Researcher: The target is a bacterial winged helix DNA-binding domain-containing protein.

Target sequence: MVKTRPAFNPIVHPAHRLQICSFLAGVKEGEFRPLREELGVSDSVLSKQLRILEEAGYVALRKAPVAGKGRVRTWITLTRPGKRALESHIAALHRMTRGALPVA

Starting antibody Fv: VH: EVQLVQSGAEVKKPGESLKISCKGSGYTFTIFVIGWVRQMPGKGLEWMGYIFPVDSDTRYSEKFKVQVTISADKSISTAYLQWSSLKASDTAMYYCARRLKYDPSRGDIFVWGQGTLVTVSS VL: DIVMTQTPLSLSVTPGQPASISCRSSQSLLRSDGNNGLHWYLQKPGQSPQLLIYEASNRASGVPDRFSGSGSGTDFTLKISRVEAEDVGVYYCMQTLQELFTFGQGTKVEIK

Backbone model:
């Protein structure tokens, strides 16, 4: 079987982008508002971080209307390249910290 | 949406081997620690150990480190708990658990499997 | 290992009455960010454990407001303001400050 090779990723490493990728890794699809609330940031800060990740090919955004008076909602998924980048980055961090990762 | 589905109940005899499974779905399996918890009949919960599937780094409780093997197969998003030679004292409910996708505290909130009852008797 | 000690080990409560469960750790569970690595779970009969309170005082989603957690450092309390029939089961505190994680012994709550 192919093993995950550790590889530090500077696009994923910054705190907010690491939080975004980790959040998205835990679900099939994330929504903008819950993600923003999780990070504790403004709309503009989250939008900027998502654009950086999207330009790297690590996330995909789709907009879908909500029935009734709701506004268009933005849905975010971690792409296959994004999953691989996150996996290799987390493996690199785990190797550096010898298992002192917060996921335990 | 996020689910841990464990293999079915087992009835075994002392000395037999056993491998029970925990399949994760609805998330990226490799970057979340999976742990195993034992509950003996009428007793409390005790962590047996953990595996980090991305690199297979494994930690065992001192009590269990010789008794069981924890492993994972990333290609099928499945973690395992395995005995090479069962004892009657291994009769228990076994749960797998992993960190919840949504964690409003950043705390260690776990999603639990449904449990696998293992009965070891003559 | 961090030892978690619960008291009492069992409670028999009249419906509608309050209940209080204590959990003491052998080491401080307070992190540098001000949060405690201490959580409360309820295991109802025949079920997997379910989260009630995380980081000492935060209710998990869907948990009724009659449940509350308090404490910091080494001493923690779970309170149920009015016990209902559906609250029957075994309550566990669990620390996640240090691997390996450890549970308290459990407190069995029954209705009189």
């Amino acid at each position: 079987m192919v093993k995950t090779r550790p590889a530090f990723n500077p696009i994923v490493h910054p705190a907010h982008r690491l939080q975004i990728c980790s959040f998205l890794a835990g679900v099939k699809e994330g929504e903008f508002r819950p993600l923003r609330e999780e990070l504790g940031v403004s709309d503009s800060v989250l939008s900027k971080q998502l654009r950086i990740l999207e330009e790297a090919g690590y996330v995909a955004l789709r907009k879908a209307p909500v029935a009734g008076k709701g506004r268009v909602r933005t849905w975010i998924t971690l792409t296959r390249p994004g999953k691989r980048a996150l996996e290799s980055h987390i493996a690199a961090l785990h190797r550096m910290t010898r298992g002192a990762l917060p996921v335990a | 949406e996020v689910q841990l589905v464990q293999s079915g109940a087992e009835v075994k005899k002392p000395g037999e081997s056993l491998k029970i499974s925990c399949k994760g779905s609805g998330y990226t399996f490799t970057i979340f620690v999976i742990g195993w918890v034992r509950q003996m009949p009428g007793k409390g919960l005790e962590w047996m150990g953990y595996i980090f599937p991305v690199d297979s780094d494994t930690r065992y409780s001192e009590k269990f480190k010789v008794q069981v093997t924890i492993s994972a197969d990333k290609s099928i998003s499945t973690a395992y708990l395995q005995w090479s030679s069962l004892k009657a004292s291994d009769t228990a409910m076994y749960y797998c658990a992993r960190r919840l996708k949504y964690d409003p505290s950043r705390g260690d909130i776990f999603v639990w499997g449904q449990g696998t009852l293992v009965t070891v008797s003559s | 290992d961090i030892v978690m000690t619960q008291t009492p080990l069992s409670l028999s409560v009249t419906p509608g009455q309050p209940a209080s469960i204590s959990c003491r750790s052998s080491q401080s569970l307070l992190r540098s960010d001000g949060n405690n690595g201490l959580h409360w779970y309820l295991q109802k009969p025949g079920q997997s454990p379910q989260l009630l309170i995380y980081e000492a005082s935060n209710r998990a989603s869907g948990v009724p407001d009659r449940f509350s957690g308090s404490g910091s450092g080494t001493d923690f309390t779970l309170k149920i303001s009015r016990v209902e029939a559906e609250d029957v089961g075994v309550y566990y505190c669990m620390q996640t400050l240090q691997e390996l994680f450890t549970f308290g012994q459990g407190t069995k709550v029954e209705i009189k």

Modeller: Every structure and outcome here is a computed prediction, with no binding measurements behind it.

Researcher: Numbering each chain sequentially, with H: for heavy, L: for light and no prefix for the target, what does H:Val33 to Ile in CDR-H1 do?

Modeller: It ranks about the same, so the starting sequence remains the working design. The valine rests against Val103. The isoleucine mutant cannot be placed reliably, leaving its contacts unknown.

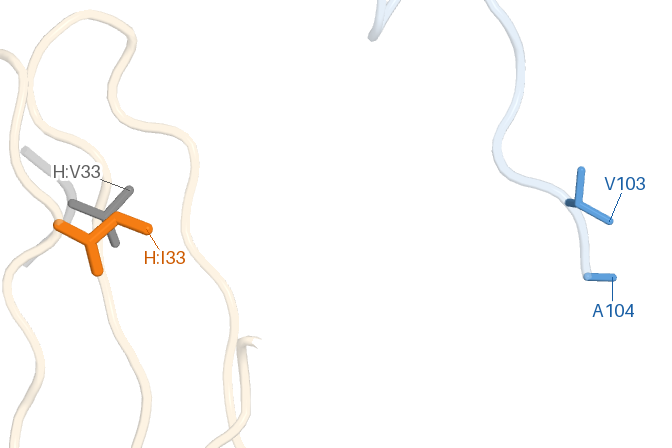
H:Val33 to Ile near Val103 and Ala104, with the old side chain gray, the new one orange and target residues blue. The close-ups each come from a single predicted structure, whose polar contacts are dashed; the text counts only contacts that most of the models share.

Researcher: What about H:Thr28 to Leu, in the same loop?

Modeller: Predicted binding is far stronger, and the change is kept. Leucine gives up threonine's side-chain hydrogen bond to the Ala25 backbone, but retains the bond between their backbones and the packing against Ala25 and Glu87. It also reaches Lys83, while H:Tyr102 gains contact with Ser22. The larger nonpolar side chain probably suits the hydrocarbon parts of Lys83 and Glu87.

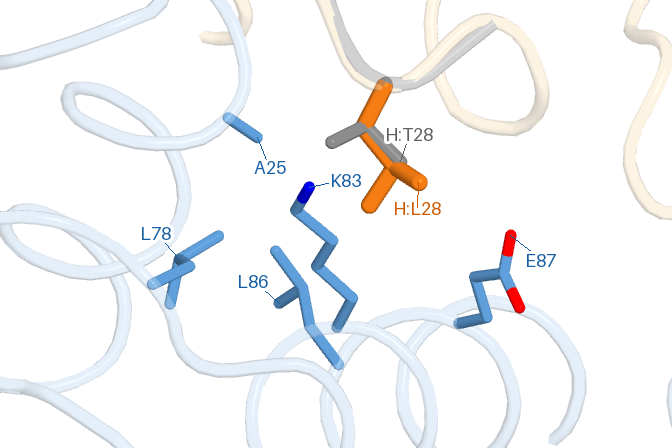
H:Thr28 to Leu beside Ala25, Lys83 and Glu87.

Researcher: And H:Arg99 to Tyr in CDR-H3?

Modeller: This mutant ranks higher and becomes the working design. Arginine lies against Val103 and hydrogen-bonds to its backbone, whereas tyrosine has no consistent target partner. The binder shifts: H:Lys101 meets His94, and H:Tyr102 leaves Ser22 and bonds to the His94 backbone. The benefit may come from that repositioning.

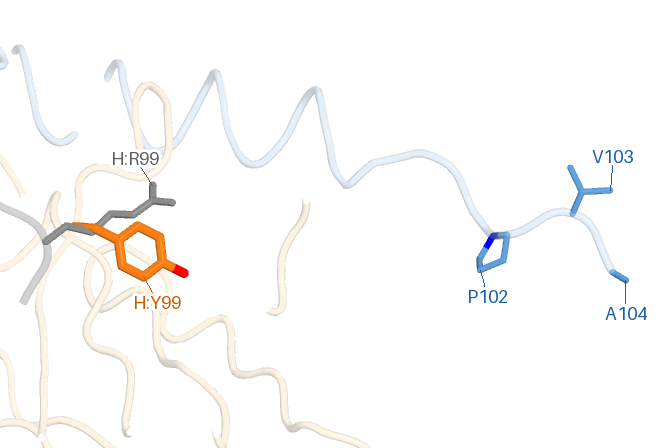
H:Arg99 to Tyr with Pro102, Val103 and Ala104.

Researcher: How do H:Gly26 to Pro, H:Thr30 to Val, H:Phe52 to Tyr and H:Tyr102 to Asn fare together, across the heavy-chain loops?

Modeller: Computed binding goes down sharply, with no reliable placement. In the working design, H:Gly26 bonds backbone to backbone with Lys28, H:Thr30 bonds to Glu87, and both aromatic rings lie against Ile90 and His94. Proline restricts the backbone, valine lacks a hydroxyl and asparagine has no ring, so several changes could be responsible.

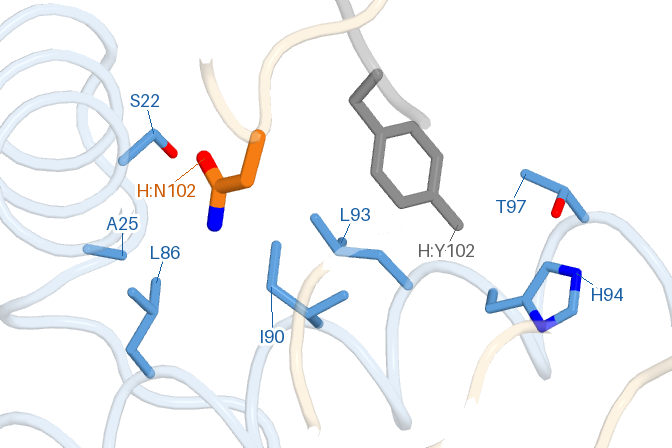
H:Tyr102 to Asn, overlaid on the earlier design's pose, near Ile90, Leu93 and His94.

Researcher: What of H:Gly26 to Lys and H:Leu28 to Tyr, with H:Tyr102 to Arg and H:Arg106 to Gly in CDR-H3?

Modeller: That is expected to be a much weaker binder, and its position on the target is uncertain. Glycine cannot keep the H:Arg106 salt bridge to Glu38, and the other changes may disturb contacts around Lys28, Lys83 and His94. Their effects cannot be separated.

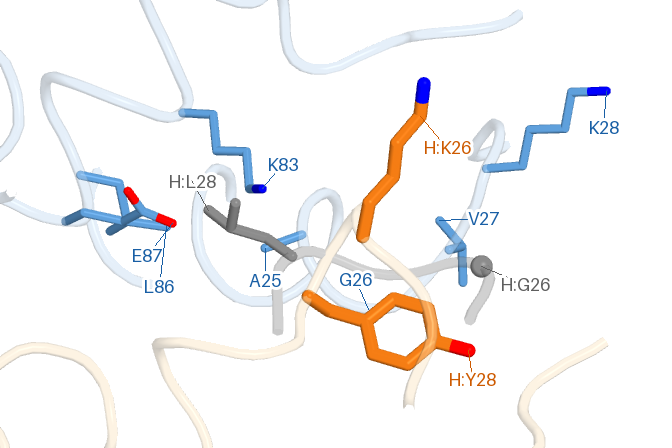
H:Leu28 to Tyr and H:Gly26 to Lys near Ala25, Lys28, Lys83 and Glu87.

Researcher: Take H:Val54 to Ile, H:Asp55 to Glu and H:Asp57 to Glu in CDR-H2, plus L:Asp33 to Asn in CDR-L1.

Modeller: Computed binding goes up, and all four enter the working design. H:Ile54 keeps Thr4 and exchanges Ala91 for Glu87. H:Glu55 trades a hydrogen bond to His94 for packing along Ala91, His94 and Arg95, with a salt bridge to Arg95. H:Glu57 still bonds to His94, but loses aspartate's packing and its salt bridge to the target's Arg98.

L:Asn33 grazes Ala104, where aspartate had no regular contact, and H:Phe52 loses Ile90. The longer reach of H:Glu55 plausibly helps, though no mutant isolates it.

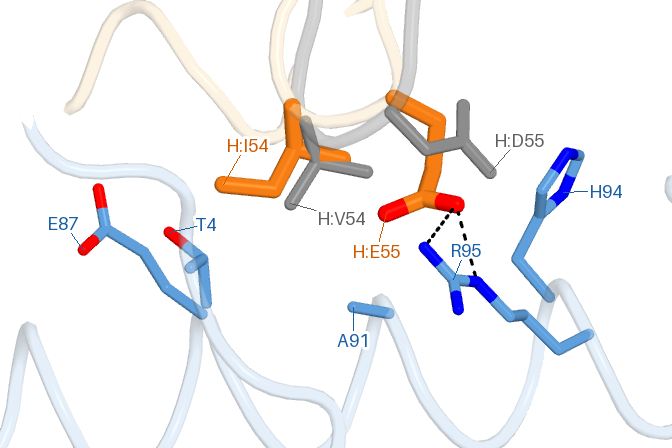
H:Val54 to Ile and H:Asp55 to Glu with Thr4, Glu87, Ala91, His94 and Arg95.

Researcher: What happens with H:Asp108 to Pro in CDR-H3?

Modeller: Predicted binding is essentially unchanged, so aspartate stays. It sits near Glu38, another negative charge, while proline makes no lasting target contact. H:Tyr102 also loses its bond to the His94 backbone. Any relief of repulsion brings no net gain.

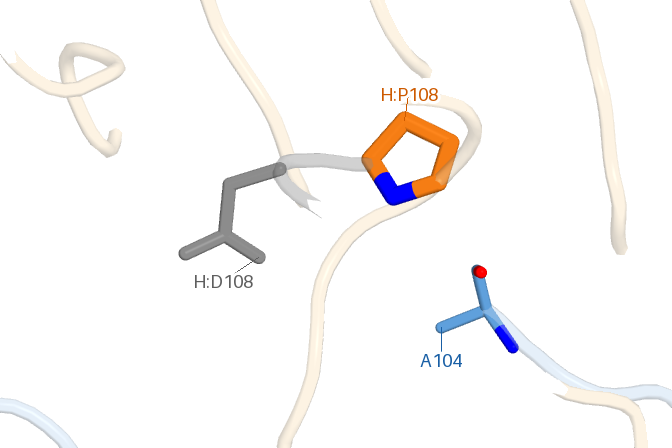
H:Asp108 to Pro near Ala104, with the old binder overlaid on the new pose.

Researcher: And L:Glu99 to Ser in CDR-L3?

Modeller: It ranks lower. Glutamate leans on Leu101, which serine seems too short to reach. The H:Tyr102 bond to the His94 backbone disappears here too.

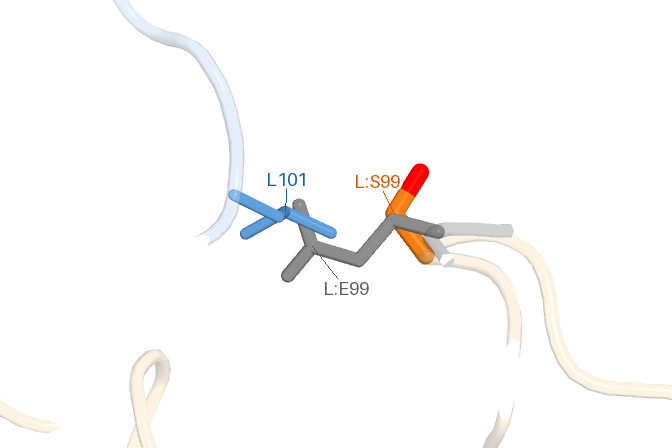
L:Glu99 to Ser beside Leu101.

Researcher: Back in CDR-H2, how does H:Glu57 to Pro do?

Modeller: The change is computed to be unfavorable. Proline only brushes His94 and cannot supply glutamate's hydrogen bond, a likely cause. H:Tyr102 gains packing and a hydrogen bond at Ser22 but loses its bond to the His94 backbone.

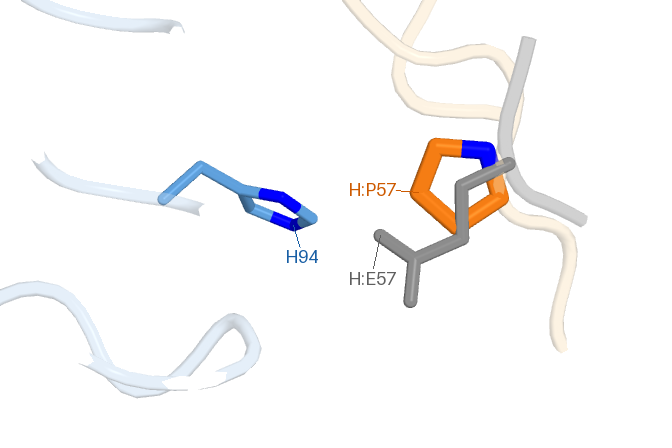
H:Glu57 to Pro beside His94.

Researcher: Suppose H:Ile54 to Val, H:Ser56 to Asp, H:Glu57 to Asp and L:Glu99 to Ala come together.

Modeller: Predicted binding is weaker. H:Val54 keeps Thr4 and Glu87, neither residue at H:56 engages the target, and H:Asp57 retains the His94 bond and adds packing there. H:Phe52 regains Ile90. However, L:Ala99 hardly reaches Leu101. That loss echoes the serine mutant, although the other changes may contribute.

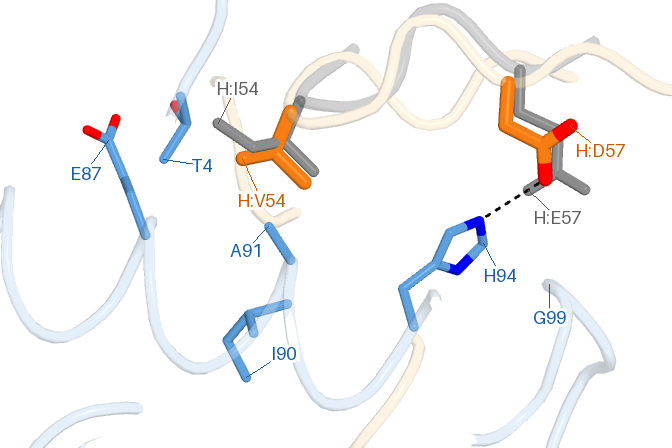
H:Ile54 to Val and H:Glu57 to Asp near Thr4, Glu87, Ile90 and His94.

Researcher: What does H:Thr30 to His do in CDR-H1?

Modeller: It ranks far lower. Like threonine, histidine touches and hydrogen-bonds to Glu87, and H:Leu100 gains packing against Ser22. The contacts do not explain the drop.

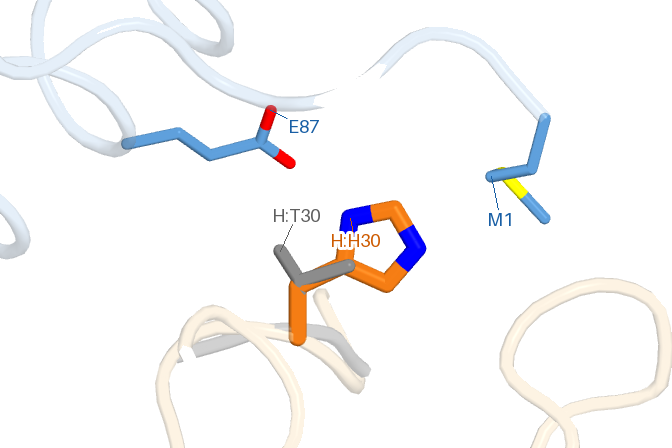
H:Thr30 to His with Met1 and Glu87.

Researcher: How about H:Thr30 to Val and H:Tyr102 to Val, with L:Arg31 to Tyr in CDR-L1 and L:Leu97 to Ile in CDR-L3?

Modeller: This is expected to be a far weaker binder, and no dependable complex emerges. The original light-chain residues only skim the target's tail. H:Thr30, though, bonds to Glu87, while H:Tyr102 packs against Ile90, His94 and Pro102 and bonds to His94 and Thr97. The valines remove both hydroxyls and the ring, a possible explanation.

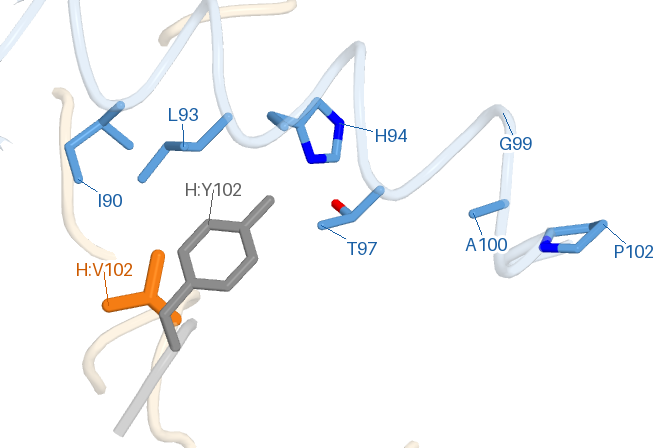
H:Tyr102 to Val among Ile90, His94, Thr97 and Pro102.

Researcher: And H:Arg98 to Phe, at the base of CDR-H3?

Modeller: Computed binding goes down steeply, leaving the mutant's placement unresolved. Arginine donates a hydrogen bond to the backbone of the target's Gly26, which a phenyl ring cannot do. It may also support the loop's shape.

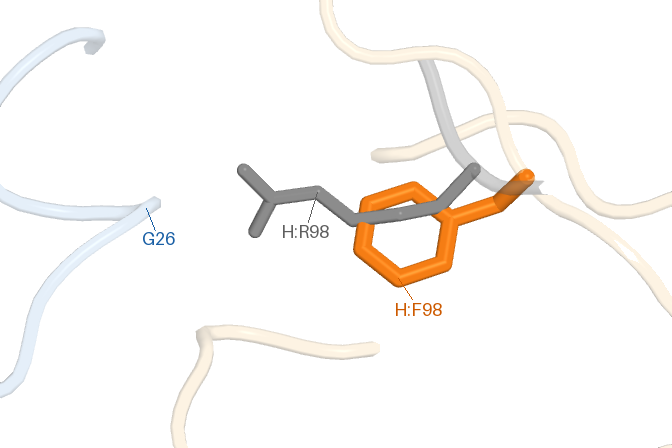
H:Arg98 to Phe beside the target's Gly26.

Researcher: What about L:Arg31 to Trp alone?

Modeller: Predicted binding is much weaker. Arginine has only glancing contact with Val103 and Ala104, and tryptophan finds no stable partner. Meanwhile H:Tyr102 loses its Ile90 packing and its bond to the His94 backbone, suggesting an indirect effect of the bulky ring.

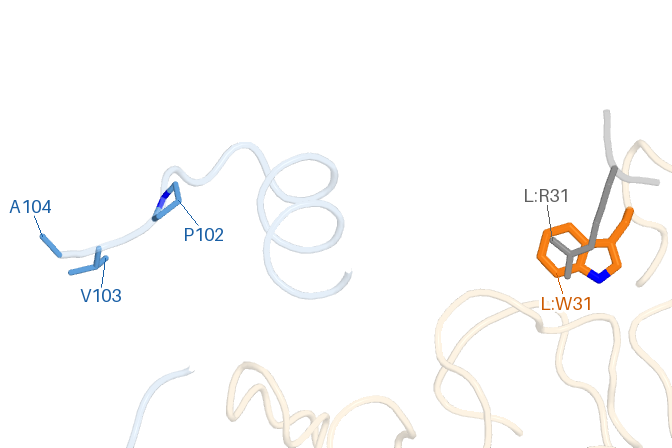
L:Arg31 to Trp near Pro102, Val103 and Ala104.

Researcher: How does H:Leu100 to Tyr in CDR-H3 compare?

Modeller: It ranks about level and is not kept. Leucine scarcely meets Ser22, whereas tyrosine packs against it and forms a hydrogen bond. Losses elsewhere may offset this: H:Ile31 leaves Ala25, and H:Tyr102 no longer bonds to the His94 backbone.

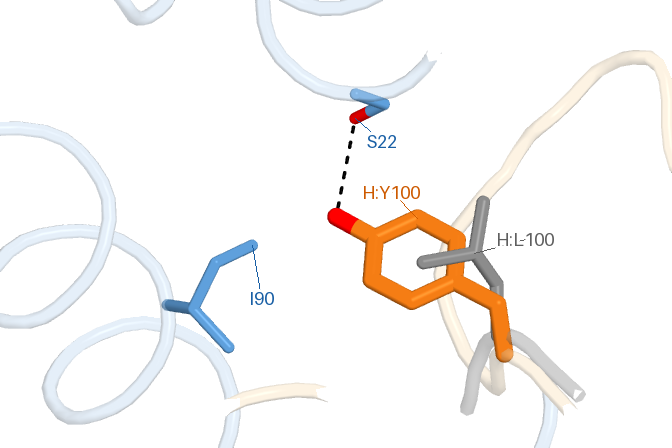
H:Leu100 to Tyr with Ser22 and Ile90.

Researcher: Consider H:Leu28 to Thr, H:Lys101 to Pro and H:Tyr102 to Phe, with L:Asn35 to Lys in CDR-L1.

Modeller: The combination is computed to be highly unfavorable, with no trustworthy pose. It undoes the earlier leucine gain, replaces a lysine resting on Gly99 and removes the tyrosine hydroxyl. L:Asn35 has no persistent target contact to lose. No single change can be assigned the blame.

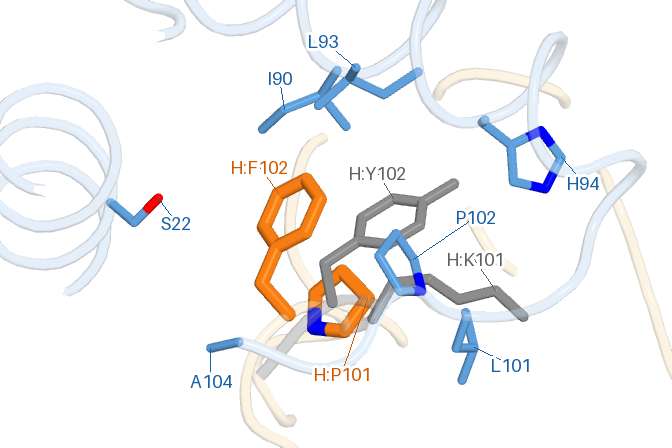
H:Tyr102 to Phe and H:Lys101 to Pro near Ile90, His94 and Pro102.

Researcher: And H:Glu57 to Leu?

Modeller: It ranks lower. As with proline, the hydrogen bond to His94 gives way to a faint touch, and H:Tyr102 loses its bond to that residue's backbone. Both mutants suggest that H:57 benefits from a hydrogen-bond acceptor.

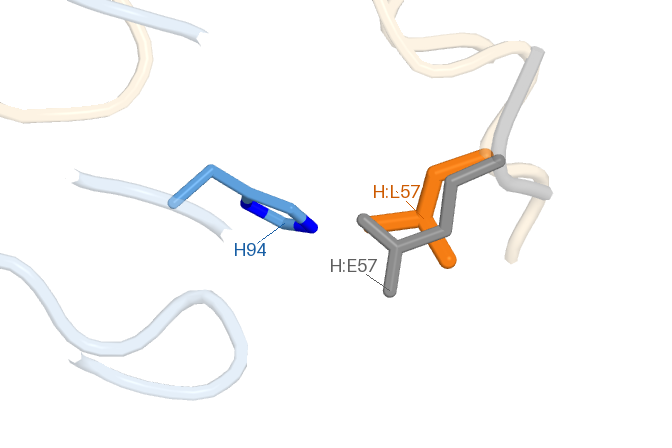
H:Glu57 to Leu beside His94.

Researcher: Which design is best overall?

Modeller: The one carrying H:Thr28 to Leu, H:Val54 to Ile, H:Asp55 to Glu, H:Asp57 to Glu, H:Arg99 to Tyr and L:Asp33 to Asn. It ranks far higher than the start, and its interface is confidently predicted.

Its sequence: VH: EVQLVQSGAEVKKPGESLKISCKGSGYLFTIFVIGWVRQMPGKGLEWMGYIFPIESETRYSEKFKVQVTISADKSISTAYLQWSSLKASDTAMYYCARYLKYDPSRGDIFVWGQGTLVTVSS VL: DIVMTQTPLSLSVTPGQPASISCRSSQSLLRSNGNNGLHWYLQKPGQSPQLLIYEASNRASGVPDRFSGSGSGTDFTLKISRVEAEDVGVYYCMQTLQELFTFGQGTKVEIK

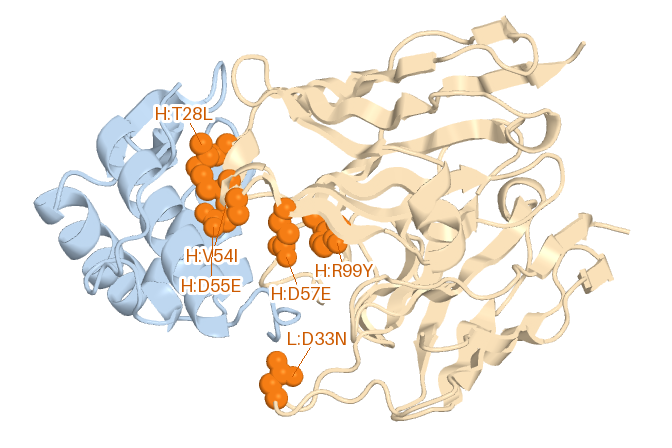
The whole final complex, with the target pale blue, the binder pale orange and side chains that differ from the start as orange spheres.

Researcher: So what does this target want from a binder?

Modeller: The predictions favor a mainly heavy-chain grip on Ala25 to Lys28 and the helix spanning Lys83 to Thr97. In CDR-H1, that means backbone hydrogen bonds from H:Gly26 and H:Leu28, nonpolar packing from H:Leu28, H:Ile31 and H:Phe32, and a small polar H:Thr30 facing Glu87. In CDR-H2, they favor hydrophobic H:Phe52 and H:Ile54, with acidic side chains at H:55 and H:57 for Arg95 and His94.

CDR-H3 supplies arginines at H:98 and H:106 for the target's Gly26 backbone and Glu38, and ranks higher with tyrosine than arginine at H:99. H:Tyr102 offers a ring and hydroxyl around Ile90, His94 and Thr97. Every mutant replacing it ranks far lower, though each carries other changes. L:Glu99 appears to provide the length needed for Leu101.

The predictions argue against nonpolar residues at H:57, short ones at L:99, and the aromatic replacements tried at H:30, H:98 and L:31. Adding a bond to Ser22 or removing the negative charge near Glu38 gives no predicted gain in these mutants, so each new contact needs weighing against what shifts elsewhere.